User: Which surface of the target, a putative bacterial pre-16S rRNA nuclease, does this minibinder cover?
Target: MTIAGTCLGFDAGEKRLGVAVGQTVTGTARALEVLPCRRGEPDWSRLASLIDEWRPAALVVGIPRHADGRPSHSTRLAEGFAGNLARRTGLSVHRIDEHLSSRAAESALRERGAGTEVLDAESARIILETWLSERLT
Starting binder: SPEKERKKEFAKRVLKENGYSDDESDKMARKLFEEGGFKSVDDAVEEFMRLLKMEGKIKTLKELEKVRKKFSSSGSEKSAFDIMEEVLSR

Computed backbone of the complex, before any changes:
């Protein structure tokens, strides 16, 4: 694999974008920030600032899917974000598939526990760390 | 190369001082300076600085940024890593 260095990971939602930062050197990631979204559109100015600050070698977007692989509303939203991200940044954008039944269970637990922006950034961390672990092993 | 080896050992020392085990520090330093596929030693140093930032090593990062800015202003040909090493070794 040719990607080396800092990466950003994303959990794209209709109301919020979870952002994580990670490193191919360690194979680890940290929750970084949650950006508000309006009708699936994040604050692109803030996102551009994060990209400038971290100078990522790659961007990673989680793509939620049903267990049988069929797309959902969340799938289409995440794919749209990934496409727009690639267009705006010119950087390598990588997609990692997520199992929607696992996301549904996670969301239910988050609703009970907090419903907070921290949980959205934590989801981005998990997405990014999963992608990193697949490259390091 | 002696320069790569010196920078690798320096990074290993800094990582150990910031809570990583001997084994972790060695692996990370090797990935930065031997195995990582970075285009240059200076690029590897920049990734090391971002790694420190990600891990919350703010004091160290601020010291490194001060050294780099100083060289930008002076037009010095020494690498930022060489100057950082000199300053932090005091």
């Amino acid at each position: 694999m040719t990607i080396a260095g800092t990466c950003l990971g994303f959990d794209a939602g209709e109301k919020r974008l979870g952002v994580a930062v990670g490193q191919t050197v360690t194979g680890t990631a940290r929750a970084l920030e949650v950006l508000p979204c309006r009708r699936g559109e994040p604050d692109w100015s803030r996102l551009a600032s994060l990209i400038d600050e971290w100078r990522p070698a790659a961007l990673v977007v989680g793509i939620p899917r049903h267990a049988d692989g069929r797309p959902s509303h969340s799938t289409r939203l995440a794919e749209g974000f990934a496409g727009n991200l690639a267009r705006r940044t010119g950087l390598s954008v990588h997609r990692i598939d997520e199992h929607l039944s696992s996301r549904a269970a996670e969301s239910a637990l988050r609703e009970r526990g907090a419903g907070t922006e921290v949980l959205d950034a934590e989801s981005a961390r998990i997405i990014l760390e999963t992608w990193l672990s697949e490259r390091l092993t | 190369s002696p320069e790569k080896e010196r920078k690798k050992e320096f990074a290993k020392r800094v990582l150990k001082e910031n809570g990583y085990s001997d084994d972790e520090s060695d692996k990370m330093a090797r990935k930065l300076f031997e195995e990582g596929g970075f285009k240059s030693v200076d690029d590897a140093v920049e990734e090391f600085m971002r790694l420190l930032k990600m891990e919350g090593k703010i004091k160290t990062l601020k010291e490194l940024e001060k050294v780099r800015k100083k060289f930008s202003s002076s037009g010095s040909e020494k690498s930022a890593f060489d100057i950082m090493e000199e300053v932090l070794s005091r």

Expert: It covers a patch of strands and loops near the N-terminus, plus the end of a neighboring helix. The binder's second helix lies against target V25 and T26, and its loop residue F38 against target A4 and G5. Its third helix reaches target T6, V21 to Q23, R30, E53 and W54. All structures and binding effects here come from computed models and their evaluation, not from measurement.

User: Is binding diminished in the binder mutant with E47->L and R50->T?

Expert: Yes, it is predicted to fall sharply. E47 hydrogen-bonds to target T6 and Q23, which leucine's side chain cannot do, and R50 rests on target W54. The mutant has no reliable pose, and neither mutation can be singled out.

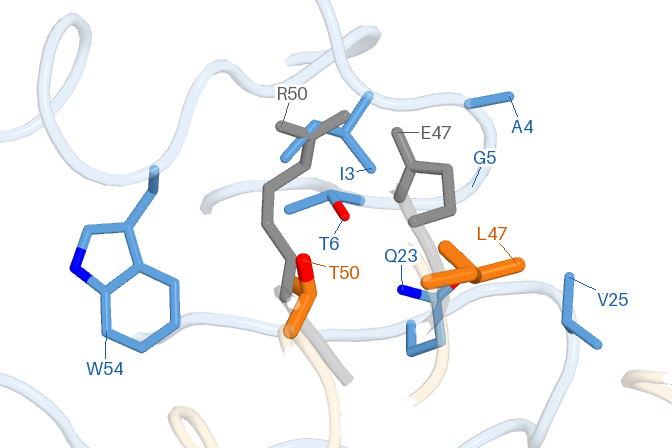
E47->L and R50->T near target T6, Q23 and W54, with old side chains gray, new ones orange and target residues blue. Throughout, dashed lines are the polar contacts of just the one model drawn; the description keeps to bonds found in a majority of the models.

User: Do L32->Y, R50->W, L51->Y and K53->M bring about stronger binding than that of the running best?

Expert: No, predicted binding weakens greatly, with no dependable pose. Aromatic rings may crowd the places where L32, R50 and L51 meet target V25, W54 and Q23, and methionine cannot keep K53's salt bridge to target E53.

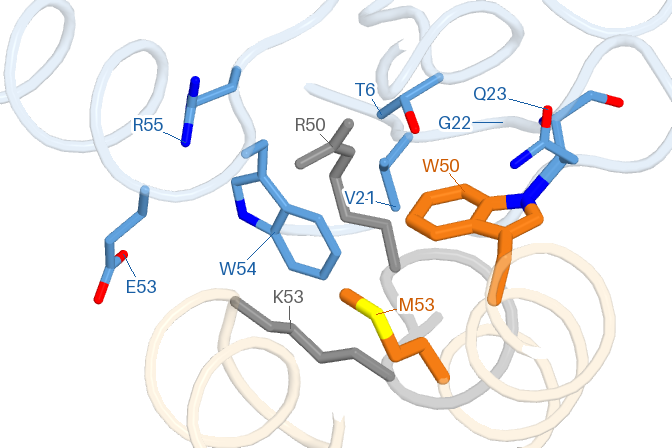
R50->W and K53->M near target E53, W54 and R55.

User: Where does the F38->K mutant stand relative to the running best?

Expert: Behind it in the predictions. The phenylalanine ring covers target A4 and G5, while lysine finds no lasting contact. These small, uncharged residues probably suit a broad nonpolar face better than a flexible, charged chain.

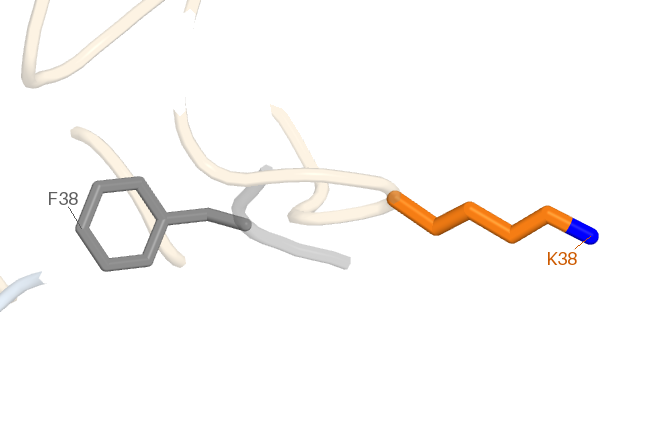
F38->K, with the old binder laid onto the new pose and no target residue close enough to draw.

User: Give a verdict on K53->G with E55->Y: tighter, looser, or the same binding?

Expert: Much looser, as modelled, and the pose is uncertain. The mutations remove the charges that pair with target E53 and R30, and glycine may also destabilize the third helix.

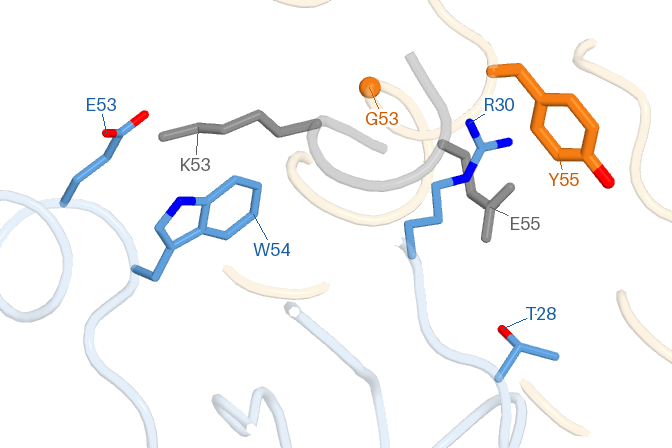
K53->G and E55->Y laid onto the earlier pose, near target R30, E53 and W54.

User: Is binding diminished by M54->A?

Expert: Yes, the prediction is weaker binding. Methionine nestles among target V21, G22, Q23, R30 and W54. Alanine still touches Q23 and W54, and its backbone hydrogen-bonds to R30, but it seems too short to fill the site. Binder E47 also loses its bond to target Q23, though binder E46 gains a salt bridge to target R55.

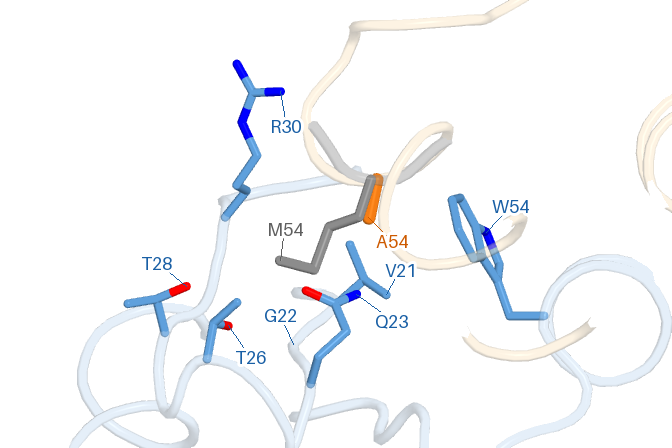
M54->A among target V21, G22, Q23, R30 and W54.

User: Does M54->Y give stronger binding than the running best?

Expert: No, computed binding weakens, and the mutant cannot be placed with confidence. Since alanine also falls behind, the site probably needs methionine's combination of reach and flexibility, which a rigid ring lacks.

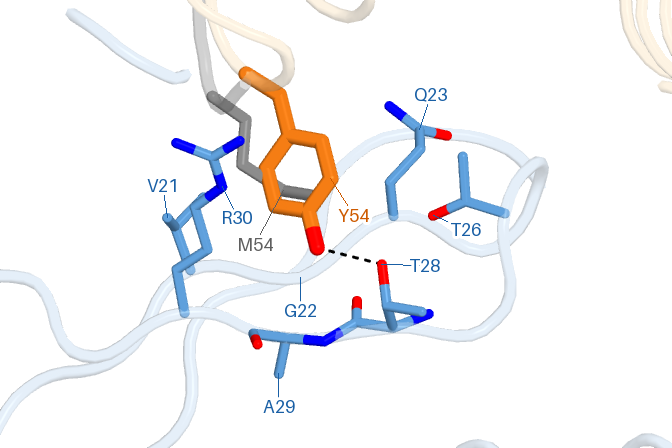
M54->Y near target V21, G22, Q23 and R30.

User: Where does a mutant with F38->L, E47->Q, L51->I and E55->K stand?

Expert: Far behind the running best in predicted binding, without a trustworthy pose. Lysine replaces an acid that pairs with target R30, so repulsion is plausible. The other mutations alter side chains that meet target A4, G5, T6, Q23 and T26, and could contribute too.

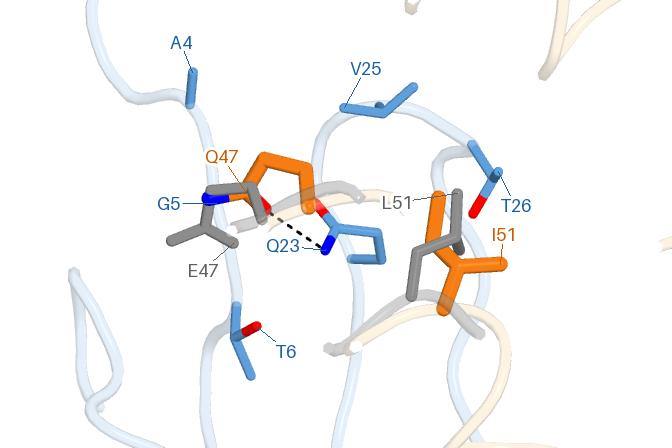
E47->Q and L51->I near target T6, Q23 and T26.

User: Tighter, looser, or the same for L32->V with F38->W?

Expert: Looser, by prediction. Tryptophan still covers target A4 and G5, but the shorter valine only grazes target V25. Binder M28 and L51 lose target T26, while binder M54 picks up target T28. Packing around that target loop seems to loosen, through either mutation.

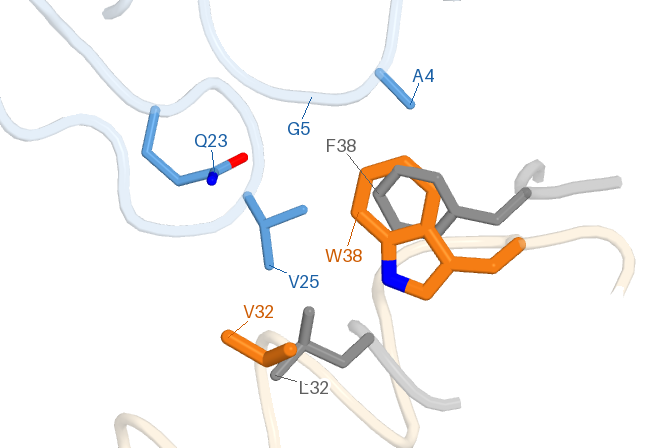
L32->V and F38->W near target A4, G5 and V25.

User: Is binding diminished with G36->M and K53->V?

Expert: Yes, in the model. Where glycine hardly reaches target A4, methionine lies against both A4 and V25, but binder F38 loses its contacts, perhaps displaced. Valine keeps touching target W54 but gives up the salt bridge to target E53, and binder E55's bridge to target R30 also disappears.

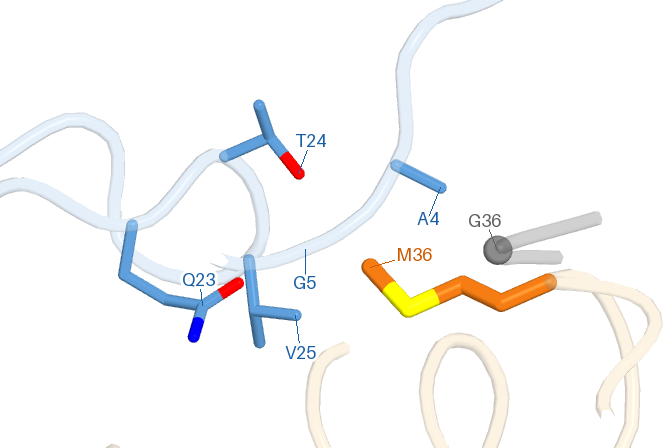
G36->M near target A4, G5 and V25.

User: Do E47->N and V87->I bring about stronger binding?

Expert: Yes, stronger binding is predicted, and this mutant becomes the running best. Asparagine keeps the hydrogen bond to the backbone of target T6, while glutamate's other contacts with T6, G5 and Q23 drop away. A short, neutral amide may be easier to bury than a charge. Position 87, in the fifth helix, has no lasting target contact before or after, but an indirect effect remains possible.

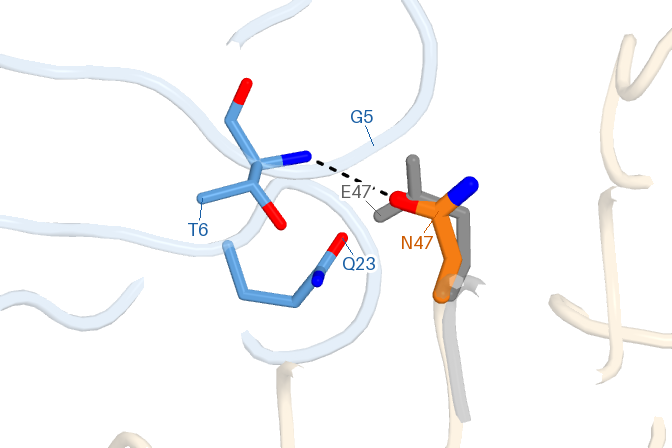
E47->N beside target G5, T6 and Q23.

User: Where does R50->L stand against this new running best?

Expert: Ahead in predicted binding, so it is carried forward. In the preceding design, R50 hydrogen-bonds to the backbone of target W54 but lies against target R55, another positive charge. Leucine packs against W54 and presumably relieves that repulsion. Binder E46 gains a salt bridge to target R55, and binder N47 a further hydrogen bond to target T6.

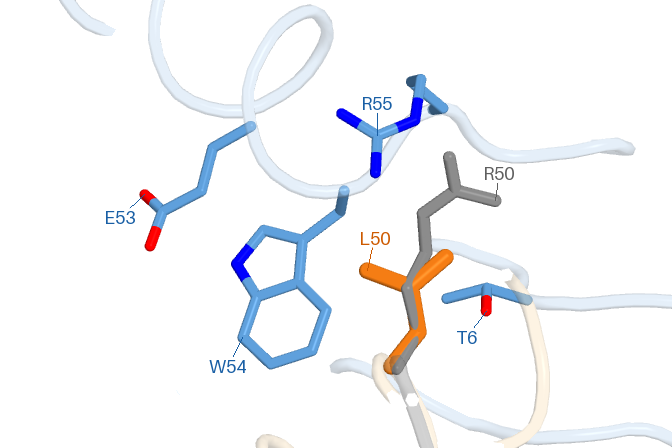
R50->L beside target W54 and R55.

User: What is the verdict on F38->I with E55->D?

Expert: Looser, the models suggest. F38 now spans target A4, G5 and V25, whereas isoleucine reaches only A4. Aspartate keeps the salt bridge to target R30, and binder M54's backbone gains a hydrogen bond there, but binder E46 loses target R55.

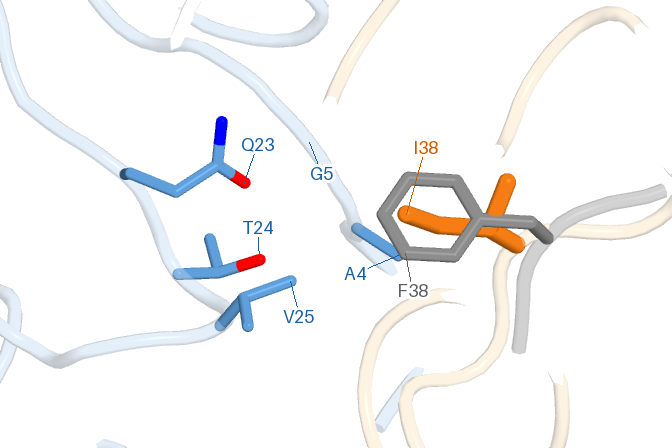
F38->I near target A4, G5 and V25.

User: Is binding diminished by G36->E?

Expert: Yes, it is computed to be weaker. Glycine only brushes target A4, while glutamate lies against it and hydrogen-bonds to target T24. These added contacts do not explain the decline.

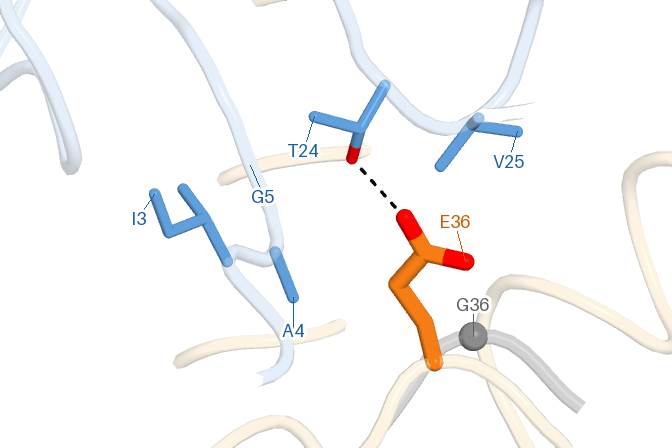
G36->E near target A4 and T24.

User: Do M28->H, K31->Q, N47->L and L51->T strengthen binding?

Expert: No, predicted binding weakens greatly and no convincing pose emerges. More polar groups replace the methionine and leucine against target T26, the K31 contact with target V25 is altered, and leucine cannot make N47's hydrogen bonds to target T6. Their separate costs are unknown.

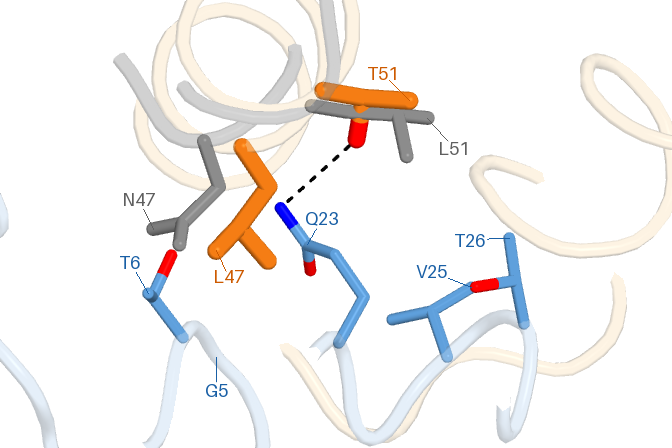
N47->L and L51->T near target T6, Q23 and T26.

User: Where does F38->I stand on its own?

Expert: Far behind the running best, as predicted. Isoleucine keeps no stable hold on target A4, G5 or V25. Like the lysine mutant, this suggests that a flat ring matters here, and that hydrophobicity alone is insufficient. Why isoleucine costs less alongside E55->D is unclear.

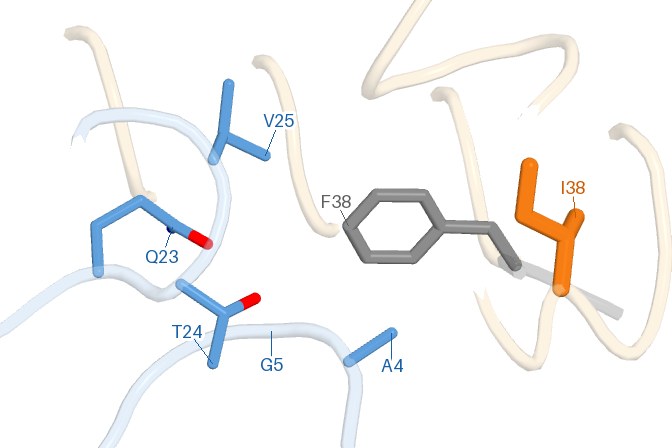
F38->I alone, near target A4, G5 and V25.

User: Tighter, looser, or the same for S1->D, F38->P, L50->R and L61->P?

Expert: Much looser in the prediction. Proline 38 just skims target A4, and arginine 50 restores the like charge beside target R55. Binder E46 loses its salt bridge there, and binder N47 its bonds to target T6. Positions 1 and 61 stay off the interface, though proline could disrupt the fourth helix.

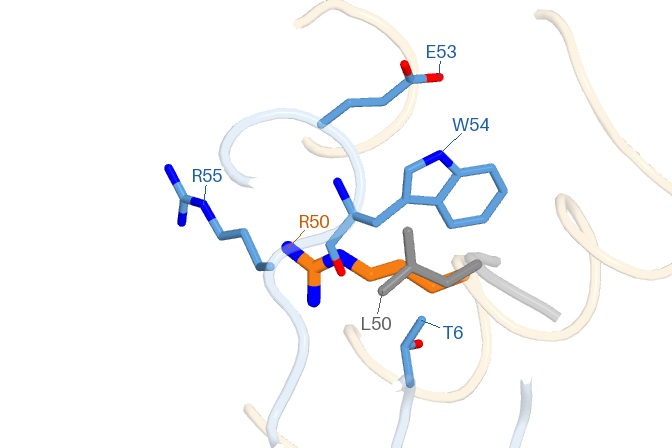
L50->R near target W54 and R55.

User: Is binding diminished with M28->S, G36->F, N47->Y and L50->Y?

Expert: Yes, severely by prediction, and the placement is unreliable. Serine offers little to replace methionine against target V25 and T26. The new rings may be too bulky near target A4, T6 and W54.

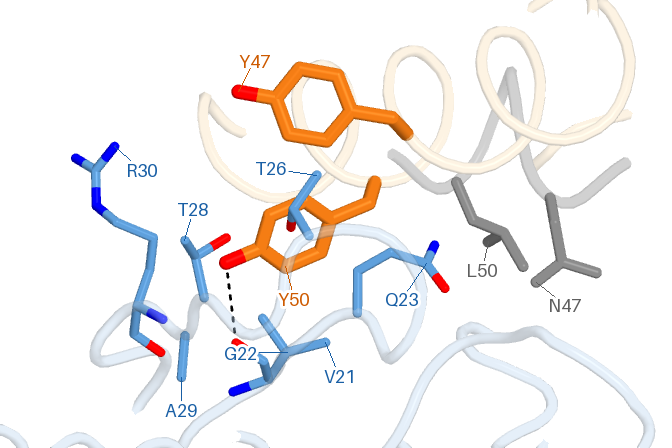
N47->Y and L50->Y, shown with target V21, G22, Q23 and R30.

User: Do L50->R, L51->M, K53->R and E55->D bring about stronger binding?

Expert: No, modelled binding is far weaker. Arginine 50 again sits by target R55, methionine 51 trades target T26 for V25, and aspartate 55 scarcely reaches target R30. Arginine 53 preserves lysine's contacts with target E53 and W54. Repulsion and the lost bridge to R30 are plausible causes, though aspartate keeps that bridge in an earlier mutant.

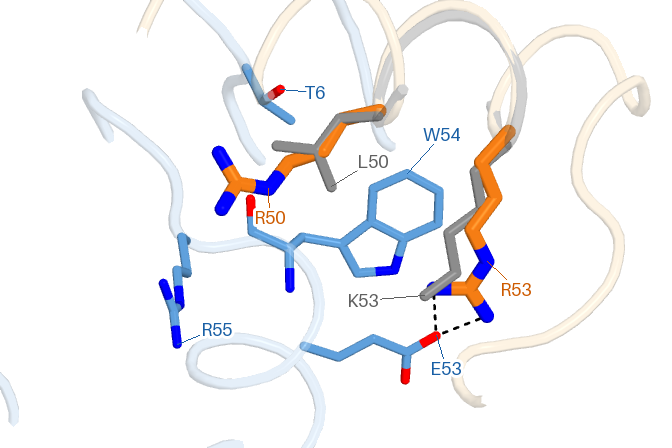
L50->R and K53->R near target E53, W54 and R55.

User: Where does the mutant with D26->E, M28->I, G36->E and K62->E stand?

Expert: Ahead in predicted binding, making it the running best. Glutamate 36 lies against target A4, T24 and V25 and hydrogen-bonds to T24. Isoleucine 28 keeps target T26 but releases V25, perhaps making room for it. Binder positions 26 and 62 have no lasting target contact. Since G36->E alone falls behind, the gain needs at least one of the other mutations, but which is unresolved.

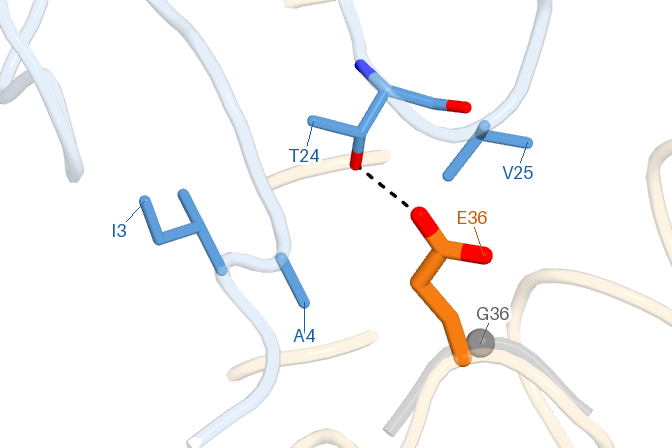
G36->E near target A4, T24 and V25.

User: Which design is best overall?

Expert: That last mutant, which is predicted to bind far better than the start, with a confidently modelled interface. It carries D26->E, M28->I, G36->E, E47->N, R50->L, K62->E and V87->I.
Final binder: SPEKERKKEFAKRVLKENGYSDDESEKIARKLFEEEGFKSVDDAVENFMLLLKMEGKIKTLEELEKVRKKFSSSGSEKSAFDIMEEILSR

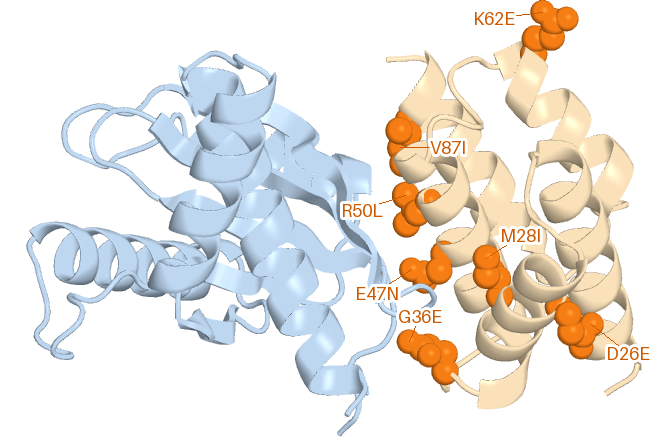
The final complex, with the target pale blue, the binder pale orange and side chains that differ from the start as orange spheres.

User: What does this target want from a binder?

Expert: The predictions favor an aromatic ring at binder position 38, over target A4, G5 and V25, and a flexible methionine at 54, among target V21 to Q23, R30 and W54. They also favor leucine at 50, against target W54, with binder E46 pairing with target R55. Single mutations support the choices at 38, 50 and 54.

The remaining evidence comes from combined mutations. It favors a short hydrogen-bonding side chain at binder 47 for target T6, nonpolar packing from binder 28, 32 and 51 around target V25 and T26, a positive charge at binder 53 for target E53, and glutamate at binder 55 for target R30. Glutamate at binder 36 is favored only in combination.

The predictions argue against replacing the binder's ring at 38 with lysine or isoleucine, putting alanine or tyrosine at 54, and placing arginine at 50 beside target R55. Mutants that crowd the interface with several new rings or remove its salt bridges also fare poorly in the models.